# Mutations in a minibinder against a Roadblock/LAMTOR2 domain-containing protein

The target is a Roadblock/LAMTOR2 domain-containing protein from Rhodothermales.

Target sequence: MSTIESINSVLKNLANAIPGQIDGTVIASTDGFVISDTLTGEEAEEVAAMVATTMGVSKRMSLTLTAGDVEETSIKGENRSVFMYRVGGEGVLAVIAAGDANVGMINLRARSAADKIKAYLADPSTASA

Starting binder sequence: MPRTAAEMLRRVREARARTPGGDDPSFRAFERYLLPRAERDPEIFDFAEAFAAVQLGPEIAEEFRRLR

Backbone model:
Amino acid sequence: MSTIESINSVLKNLANAIPGQIDGTVIASTDGFVISDTLTGEEAEEVAAMVATTMGVSKRMSLTLTAGDVEETSIKGENRSVFMYRVGGEGVLAVIAAGDANVGMINLRARSAADKIKAYLADPSTASA
Amino acid sequence: MPRTAAEMLRRVREARARTPGGDDPSFRAFERYLLPRAERDPEIFDFAEAFAAVQLGPEIAEEFRRLR
């Protein structure tokens, strides 16, 4: 299984782990390229660019306020939420969630997915089955 | 690239060279995707202005406004 196929499987498993709560997922490089996604109605390239620039600003804020490097940031919108998680030094995982999604469960599952993706991006030969 | 986007890109690259943190990879997403679209999409322009102000300082945001 290729690295991209493995990452896509992680995204699909994340979406399925919390039925009805995740509308889409994107794993983007920190410079805004799409690595993999499960989006159906959104432009993945635009989402990846927006996610990367949002994390860049979040990183600047976190360092300026002496909170350290950014780990996670989120947007609570009127209709949906967007949760973003740093994936090593090279990636950002974004989860687009329904407005009534369980935040704690999203964080739990998404952090686990981010860790798996981090391993695939760092060393594809060590990817777990 | 439109003329305004090309000038914005030039100014961003100059500011990045003198700004701590100007090598952050999010700048490449910004330059590749957002700047070329800012001239024709006012919401993208507003975001680009805000991103530049936060990351590079208020002087470049003022330059963006003058180029609008």
């Amino acid at each position: 299984m290729s690295t991209i196929e493995s990452i896509n499987s992680v995204l699909k498993n994340l979406a399925n782990a919390i039925p009805g709560q995740i509308d889409g997922t994107v794993i983007a490089s920190t410079d805004g390229f799409v690595i993999s996604d499960t989006l159906t109605g959104e432009e993945a390239e635009e989402v990846a660019a927006m996610v990367a620039t949002t994390m860049g600003v979040s990183k600047r804020m976190s360092l300026t306020l002496t909170a350290g490097d950014v780990e996670e940031t989120s947007i609570k919108g009127e209709n949906r939420s967007v949760f973003m998680y740093r994936v090593g030094g090279e990636g950002v995982l974004a989860v687009i969630a329904a407005g009534d999604a369980n935040v704690g469960m999203i964080n739990l599952r998404a952090r686990s997915a981010a860790d798996k993706i981090k391993a695939y991006l760092a060393d594809p030969s060590t990817a777990s089955a | 690239m439109p003329r305004t986007a090309a000038e914005m890109l030039r100014r961003v690259r100059e500011a990045r060279a003198r700004t701590p943190g100007g090598d952050d990879p999010s700048f490449r997403a910004f330059e590749r995707y957002l700047l070329p679209r800012a001239e024709r999409d006012p919401e993208i322009f507003d975001f680009a202005e805000a991103f530049a102000a936060v990351q590079l300082g208020p002087e470049i945001a003022e330059e963006f406004r003058r180029l609008r």

All structures and binding outcomes here are computational predictions, and none has been measured.

## Step 1: p.Phe51Leu

Phe51, in binder helix 3, becomes a smaller, aliphatic leucine. Its original contacts are unknown because the starting design, the first baseline, cannot be placed reliably on the target. As a result of p.Phe51Leu, predicted affinity decreases. The variant's placement is also uncertain, so contacts cannot explain the loss. Phe51 stays.

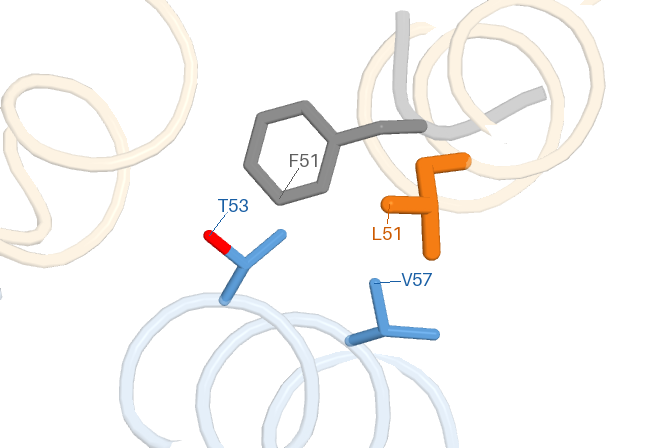
Binder mutation p.Phe51Leu, with the old side chain in gray, the new one in orange, and target Thr53 and Val57 in blue. These views use one predicted model apiece and draw its polar contacts as dashes; a bond that most other predictions lack is treated as absent in the text.

## Step 2: p.Met1Pro

Proline replaces Met1 in the binder's N-terminal loop, whose contacts are likewise undefined. Computed binding affinity following p.Met1Pro turns out higher. The binder now adopts a credible pose, although Pro1 makes no lasting contact with the target, which suggests an indirect effect. This variant becomes the baseline.

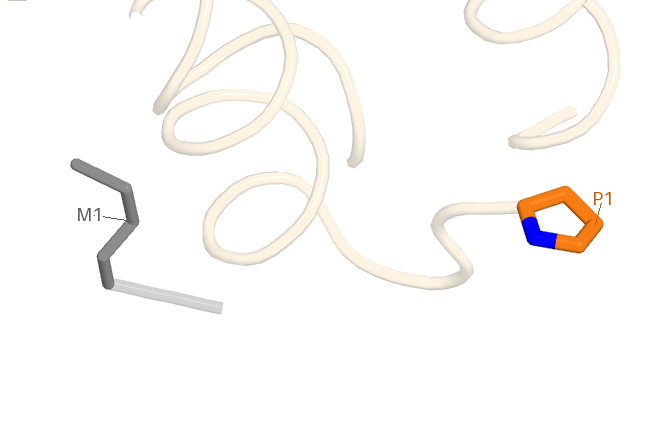
The p.Met1Pro site, with the old binder laid onto the new pose and no target residue near enough to draw.

## Step 3: p.Val54Ala

Val54, in binder helix 3, rests against target Val57 and hydrogen-bonds through its backbone to target Arg60. Alanine removes two methyl groups. In modelled binding, p.Val54Ala versus the baseline gives a large advantage to the baseline. The variant has no dependable pose. Reduced nonpolar contact with target Val57 may matter in this sequence context, and the mutation is set aside.

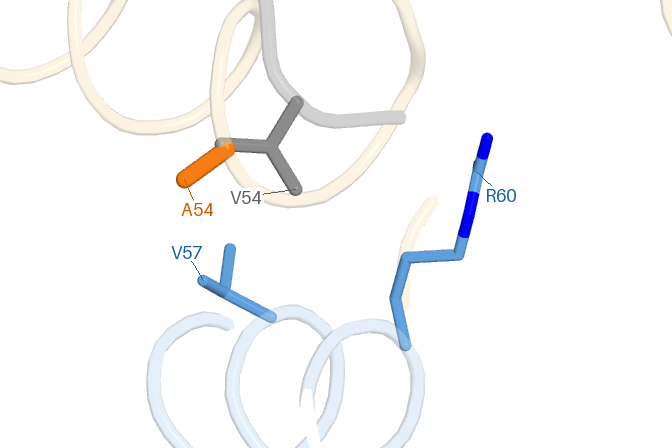
The p.Val54Ala variant laid onto the earlier design's pose, beside target Val57 and Arg60.

## Step 4: p.Arg28Ala + p.Val54Ala

The same truncation beside target Val57 is paired with one at Arg28, in binder helix 2, which lies against target Asp31 and forms a salt bridge with it. The pair probably leaves the binder holding the target less tightly, according to the prediction. Neither alanine's contacts can be assigned. The drop is milder than with p.Val54Ala alone, so it does not establish a cost for removing the salt bridge. The baseline is unchanged.

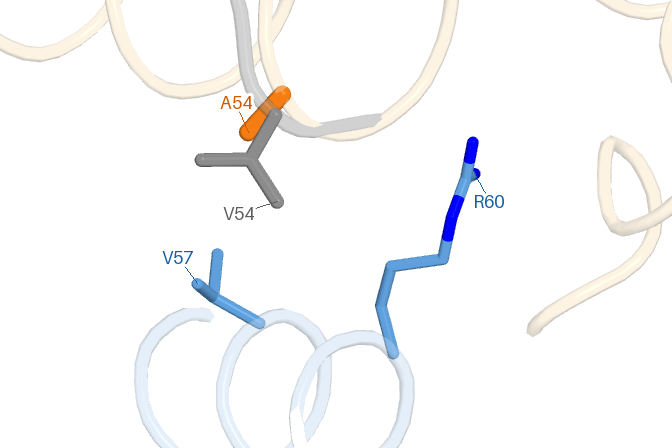
The p.Val54Ala site of the double mutant, with target Val57 and Arg60.

## Step 5: p.Ala29Arg + p.Phe30Tyr

Two neighbours in binder helix 2 are enlarged. Ala29 grazes target Asp31, Gly32, Ala49, Ala52 and Thr53, while Phe30 just reaches target Thr53. Applied to this binder, p.Ala29Arg + p.Phe30Tyr is predicted to yield a much looser binder. No clear binding arrangement emerges. Arginine plausibly cannot fit where five target residues surround a methyl group, though the tyrosine hydroxyl may also contribute. Both mutations are dropped.

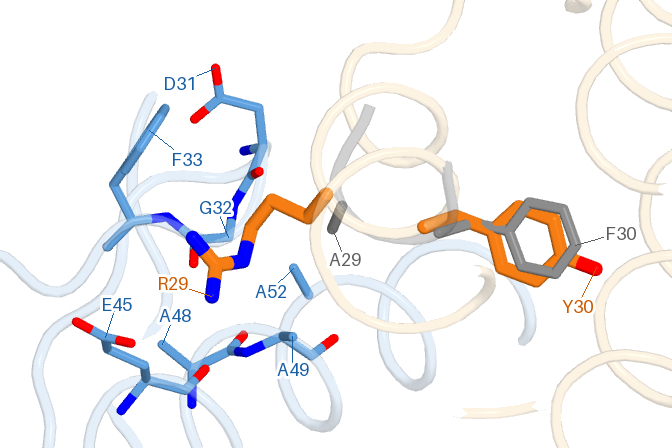
The p.Ala29Arg + p.Phe30Tyr variant laid onto the earlier pose, among target residues including Asp31, Gly32, Ala49 and Ala52.

## Step 6: p.Tyr33Val + p.Val54Ala

Tyr33, in binder helix 2, lies across target Glu45, Glu46 and Ala49. It becomes valine, while binder Val54, beside target Val57 and Arg60, becomes alanine. Status of the pair: predicted affinity improves over the baseline.

Val33 keeps target Glu45 and Ala49 but releases Glu46, and Ala54 still touches target Val57 without the bond to Arg60. Elsewhere, the backbone of binder Pro20 now bonds to target Arg60, and binder Ser26 and Ala29 settle against target Thr53 and Ala49, respectively. Because p.Val54Ala alone is harmful on the same baseline, the gain points to p.Tyr33Val, at least in this pairing. Removing the bulky ring may let helix 2 sit closer. Both mutations carry forward.

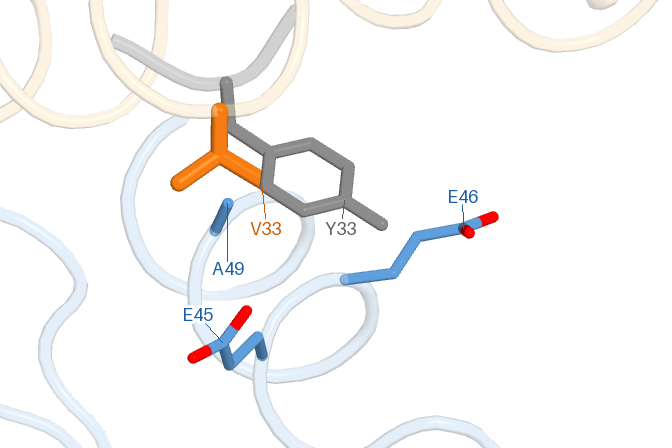
The p.Tyr33Val site, with target Glu45, Glu46 and Ala49.

## Step 7: p.Ala53Arg

Ala53, in binder helix 3, has no consistent target partner and is exchanged for a long, positively charged arginine. As a result of p.Ala53Arg, computed affinity falls sharply. The variant no longer docks convincingly. No direct contact accounts for this, but arginine may disturb the binder's own packing. Ala53 is retained.

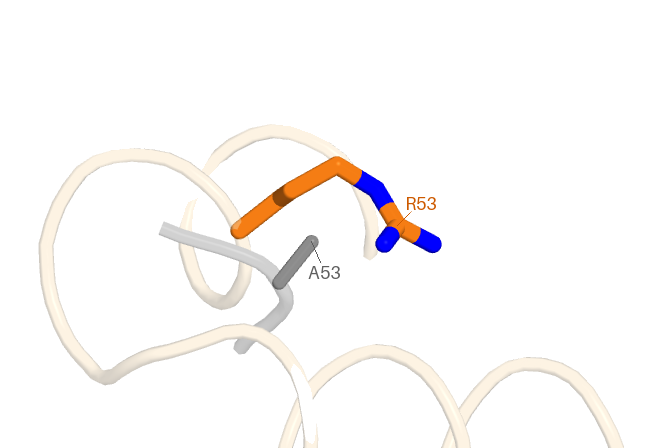
The p.Ala53Arg variant laid onto the earlier pose, with no target residue close enough to show.

## Step 8: p.Glu43Val + p.Phe51Val

Two residues of binder helix 3 become valine. Glu43 has no stable target contact, whereas Phe51 leans on target Thr53 and Val57. Predicted binding affinity following the two mutations turns out higher.

Val51 keeps both partners, and Val43 gains none. Binder Ser26 loses its contact with target Thr53, as does binder Ala54 with target Val57, so the contacts do not explain the gain. A compact nonpolar residue appears sufficient at position 51, but neither mutation can be credited alone. Both enter the baseline.

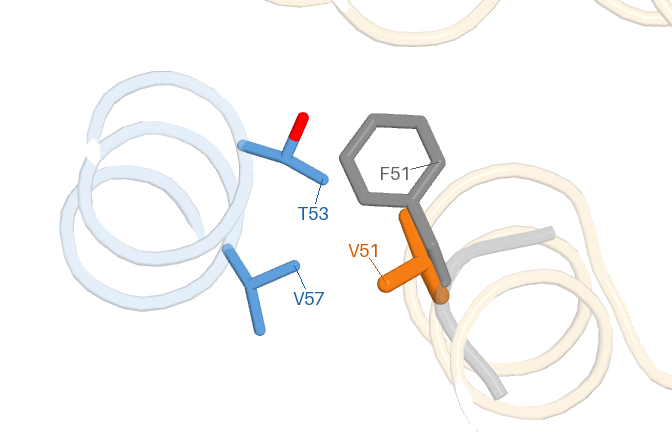
The p.Phe51Val site, with target Thr53 and Val57.

## Step 9: p.Ile60Val

Ile60, in binder helix 4, makes no sustained contact with the target, and valine shortens it by one carbon. Comparing p.Ile60Val with the baseline for predicted binding, the advantage goes to the variant. Val60 also stays out of the interface, so an adjustment within the binder is a possible cause. The mutation is kept.

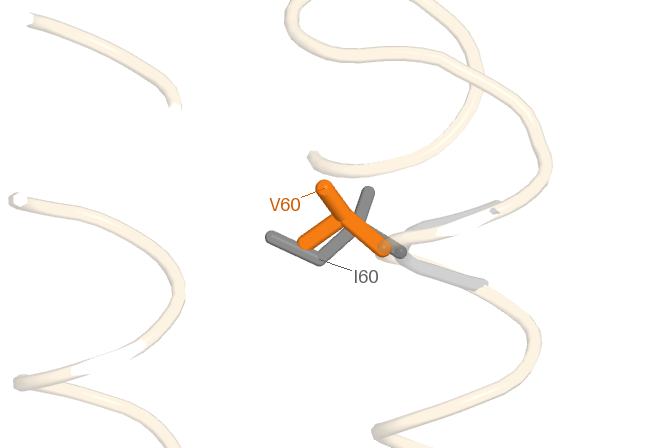
The p.Ile60Val site, with no target residue within drawing range.

## Step 10: p.Pro25Leu

Pro25, early in binder helix 2, nestles against the target loop residues Thr30 and Asp31. Leucine is larger and more flexible. The p.Pro25Leu mutation is expected to leave the binder gripping the target far less tightly. The pose becomes unreliable, perhaps because proline's compact ring both fits this loop and shapes the start of the helix. Pro25 stays.

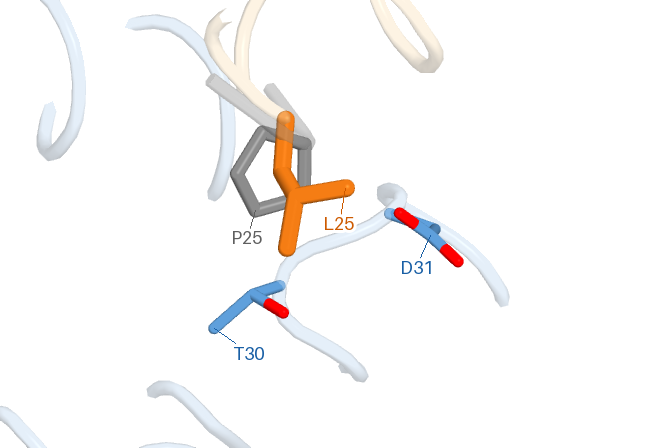
The p.Pro25Leu site, with target Thr30 and Asp31.

## Step 11: p.Pro25Ile

The same binder proline, against target Thr30 and Asp31, becomes a β-branched isoleucine. Applied to the baseline, p.Pro25Ile yields a far looser binder in the model. Ile25's contacts cannot be established. As with leucine, nonpolar character alone seems not to replace proline's shape and backbone restraint, and the baseline stands.

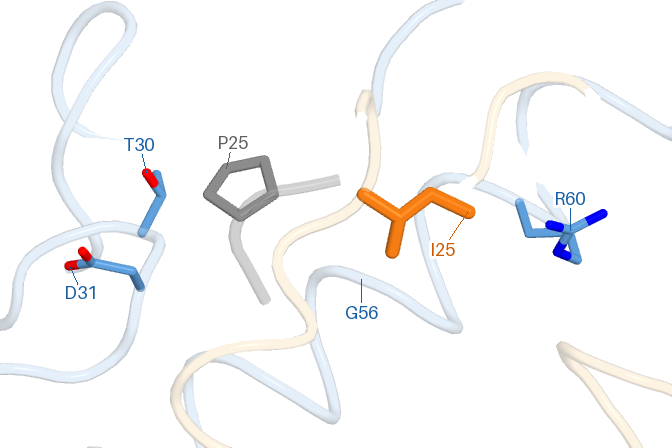
The p.Pro25Ile variant laid onto the earlier pose, with target Thr30, Asp31, Gly56 and Arg60.

## Step 12: p.Pro25Arg

Arginine puts a positive charge where binder Pro25 meets target Thr30 and the acidic Asp31. Status of p.Pro25Arg: predicted affinity is greatly diminished versus the baseline. Again the binder's placement is unresolved. Charged and nonpolar replacements fare alike, suggesting that losing proline is the common cause. The mutation is discarded.

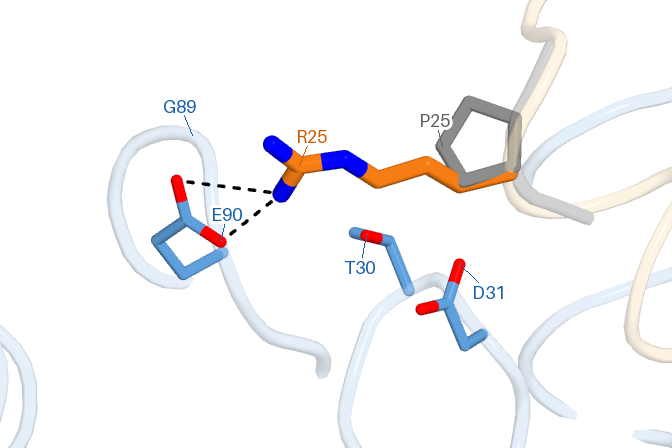
The p.Pro25Arg site, with target Thr30, Asp31, Gly89 and Glu90.

## Step 13: p.Phe47His

Phe47, in binder helix 3, contacts target Thr53, and histidine offers a smaller, polar ring. With p.Phe47His, modelled affinity roughly holds.

His47 rests on target Met50 and hydrogen-bonds to target Thr53. Binder Ser26 and Ala54 gain contacts with target Ala52 and Val57, respectively, while binder Leu34 and Val51 lose theirs with target Met50 and Thr53. These changes may cancel out. The baseline keeps Phe47.

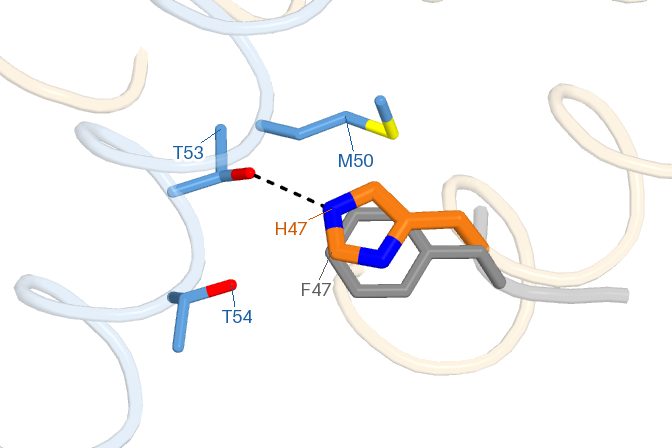
The p.Phe47His site, with target Met50, Thr53 and Thr54.

## Step 14: p.Ser26Val

Valine replaces Ser26 of binder helix 2, whose backbone hydrogen-bonds to the backbone of target Thr30. Computed binding affinity following p.Ser26Val turns out much lower. The variant lacks a well-defined pose. A bond between backbones requires a close approach, which a branched side chain may obstruct. Ser26 is retained.

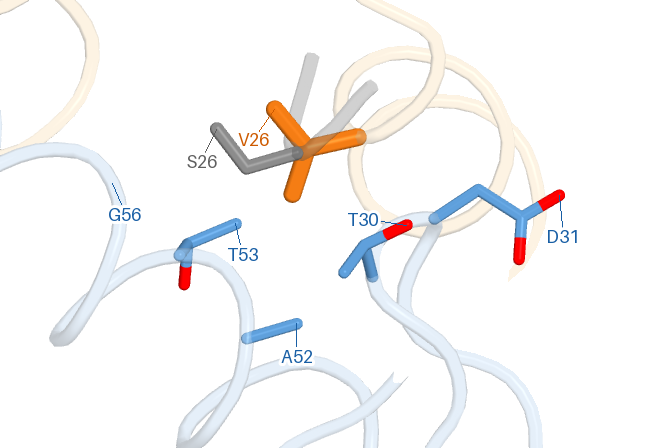
The p.Ser26Val site, with target Thr30, Asp31, Ala52, Thr53 and Gly56.

## Step 15: p.Ala52Leu

Ala52, in binder helix 3, has no regular contact with the target, and leucine adds nonpolar bulk. In predicted binding, p.Ala52Leu versus the baseline favors the variant. Leu52 does not engage the target either, so the benefit may come from helix stability or internal packing. The mutation joins the baseline.

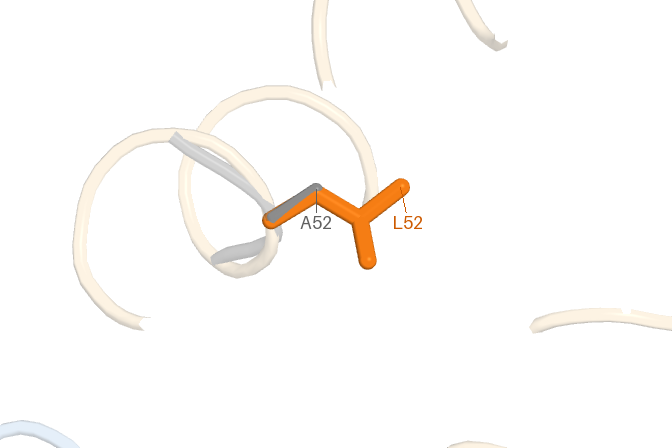
The p.Ala52Leu site, with no target residue near enough to include.

## Step 16: p.Val51Glu

Val51, in binder helix 3, sits against target Thr53 and Val57 and becomes a negatively charged glutamate. By the prediction, p.Val51Glu probably leaves the binder attached far less tightly.

Glu51 keeps target Thr53 but loses Val57. Binder Ser26 and Ala29 also lose their backbone bonds to target Thr30 and Asp31, and Ala29 no longer rests on that aspartate. A carboxylate likely suits this largely nonpolar patch poorly and shifts the binder. Polarity may not be the only consideration, since leucine here is unfavorable in the starting design. Val51 stays.

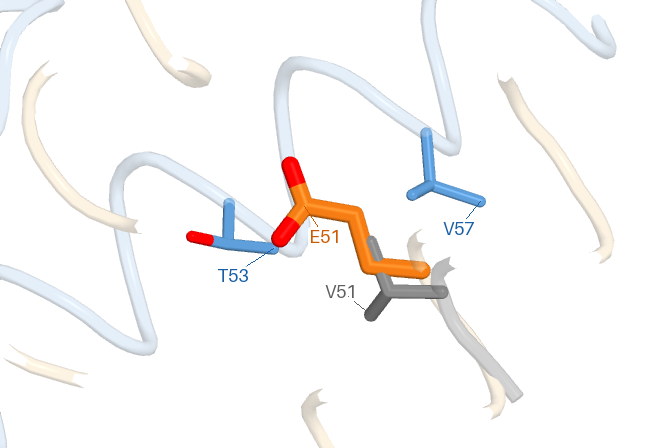
The p.Val51Glu site, with target Thr53 and Val57.

## The resulting design and the target's preferences

The best design is the baseline from step 15, carrying p.Met1Pro + p.Tyr33Val + p.Glu43Val + p.Phe51Val + p.Ala52Leu + p.Val54Ala + p.Ile60Val. Its interface is modelled with confidence, and its predicted binding is far better than that of the start.

Final binder sequence: PPRTAAEMLRRVREARARTPGGDDPSFRAFERVLLPRAERDPVIFDFAEAVLAAQLGPEVAEEFRRLR

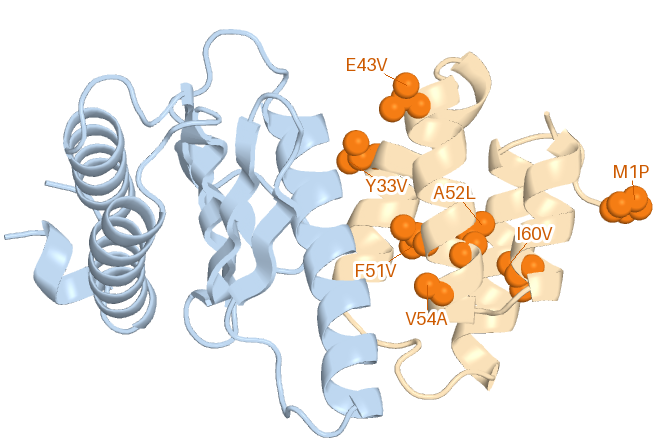
The final complex, with the target in pale blue, the binder in pale orange, and side chains that differ from the start as orange spheres.

At the target's Thr30–Phe33 loop, the predictions favor compact binder residues: proline at 25, serine at 26 and probably alanine at 29, the last two bonding backbone to backbone. Binder Arg28 adds a salt bridge to target Asp31, and binder Arg32 bonds to the loop's backbone and lies against target Phe33.

Along the target's helical surface of Ala49, Met50, Thr53 and Val57, they favor nonpolar contact from binder Val33, Leu34, Phe47 and Val51, with histidine tolerated at 47. Polar contacts, none tested by mutation, border this patch. Binder Arg37 forms salt bridges with target Glu43, Glu45 and Glu46, binder Asp24 pairs with target Lys59, and the backbone of binder Pro20 bonds to target Arg60.

On the binder, the predictions disfavor replacing Pro25, branching at 26, enlarging 29 and 30 together, glutamate at 51 and arginine at 53. Alanine at 54 is accepted only alongside Val33 among the variants tried. They also favor binder Pro1, Leu52 and Val60, which suggests that residues outside the interface help determine how well it forms.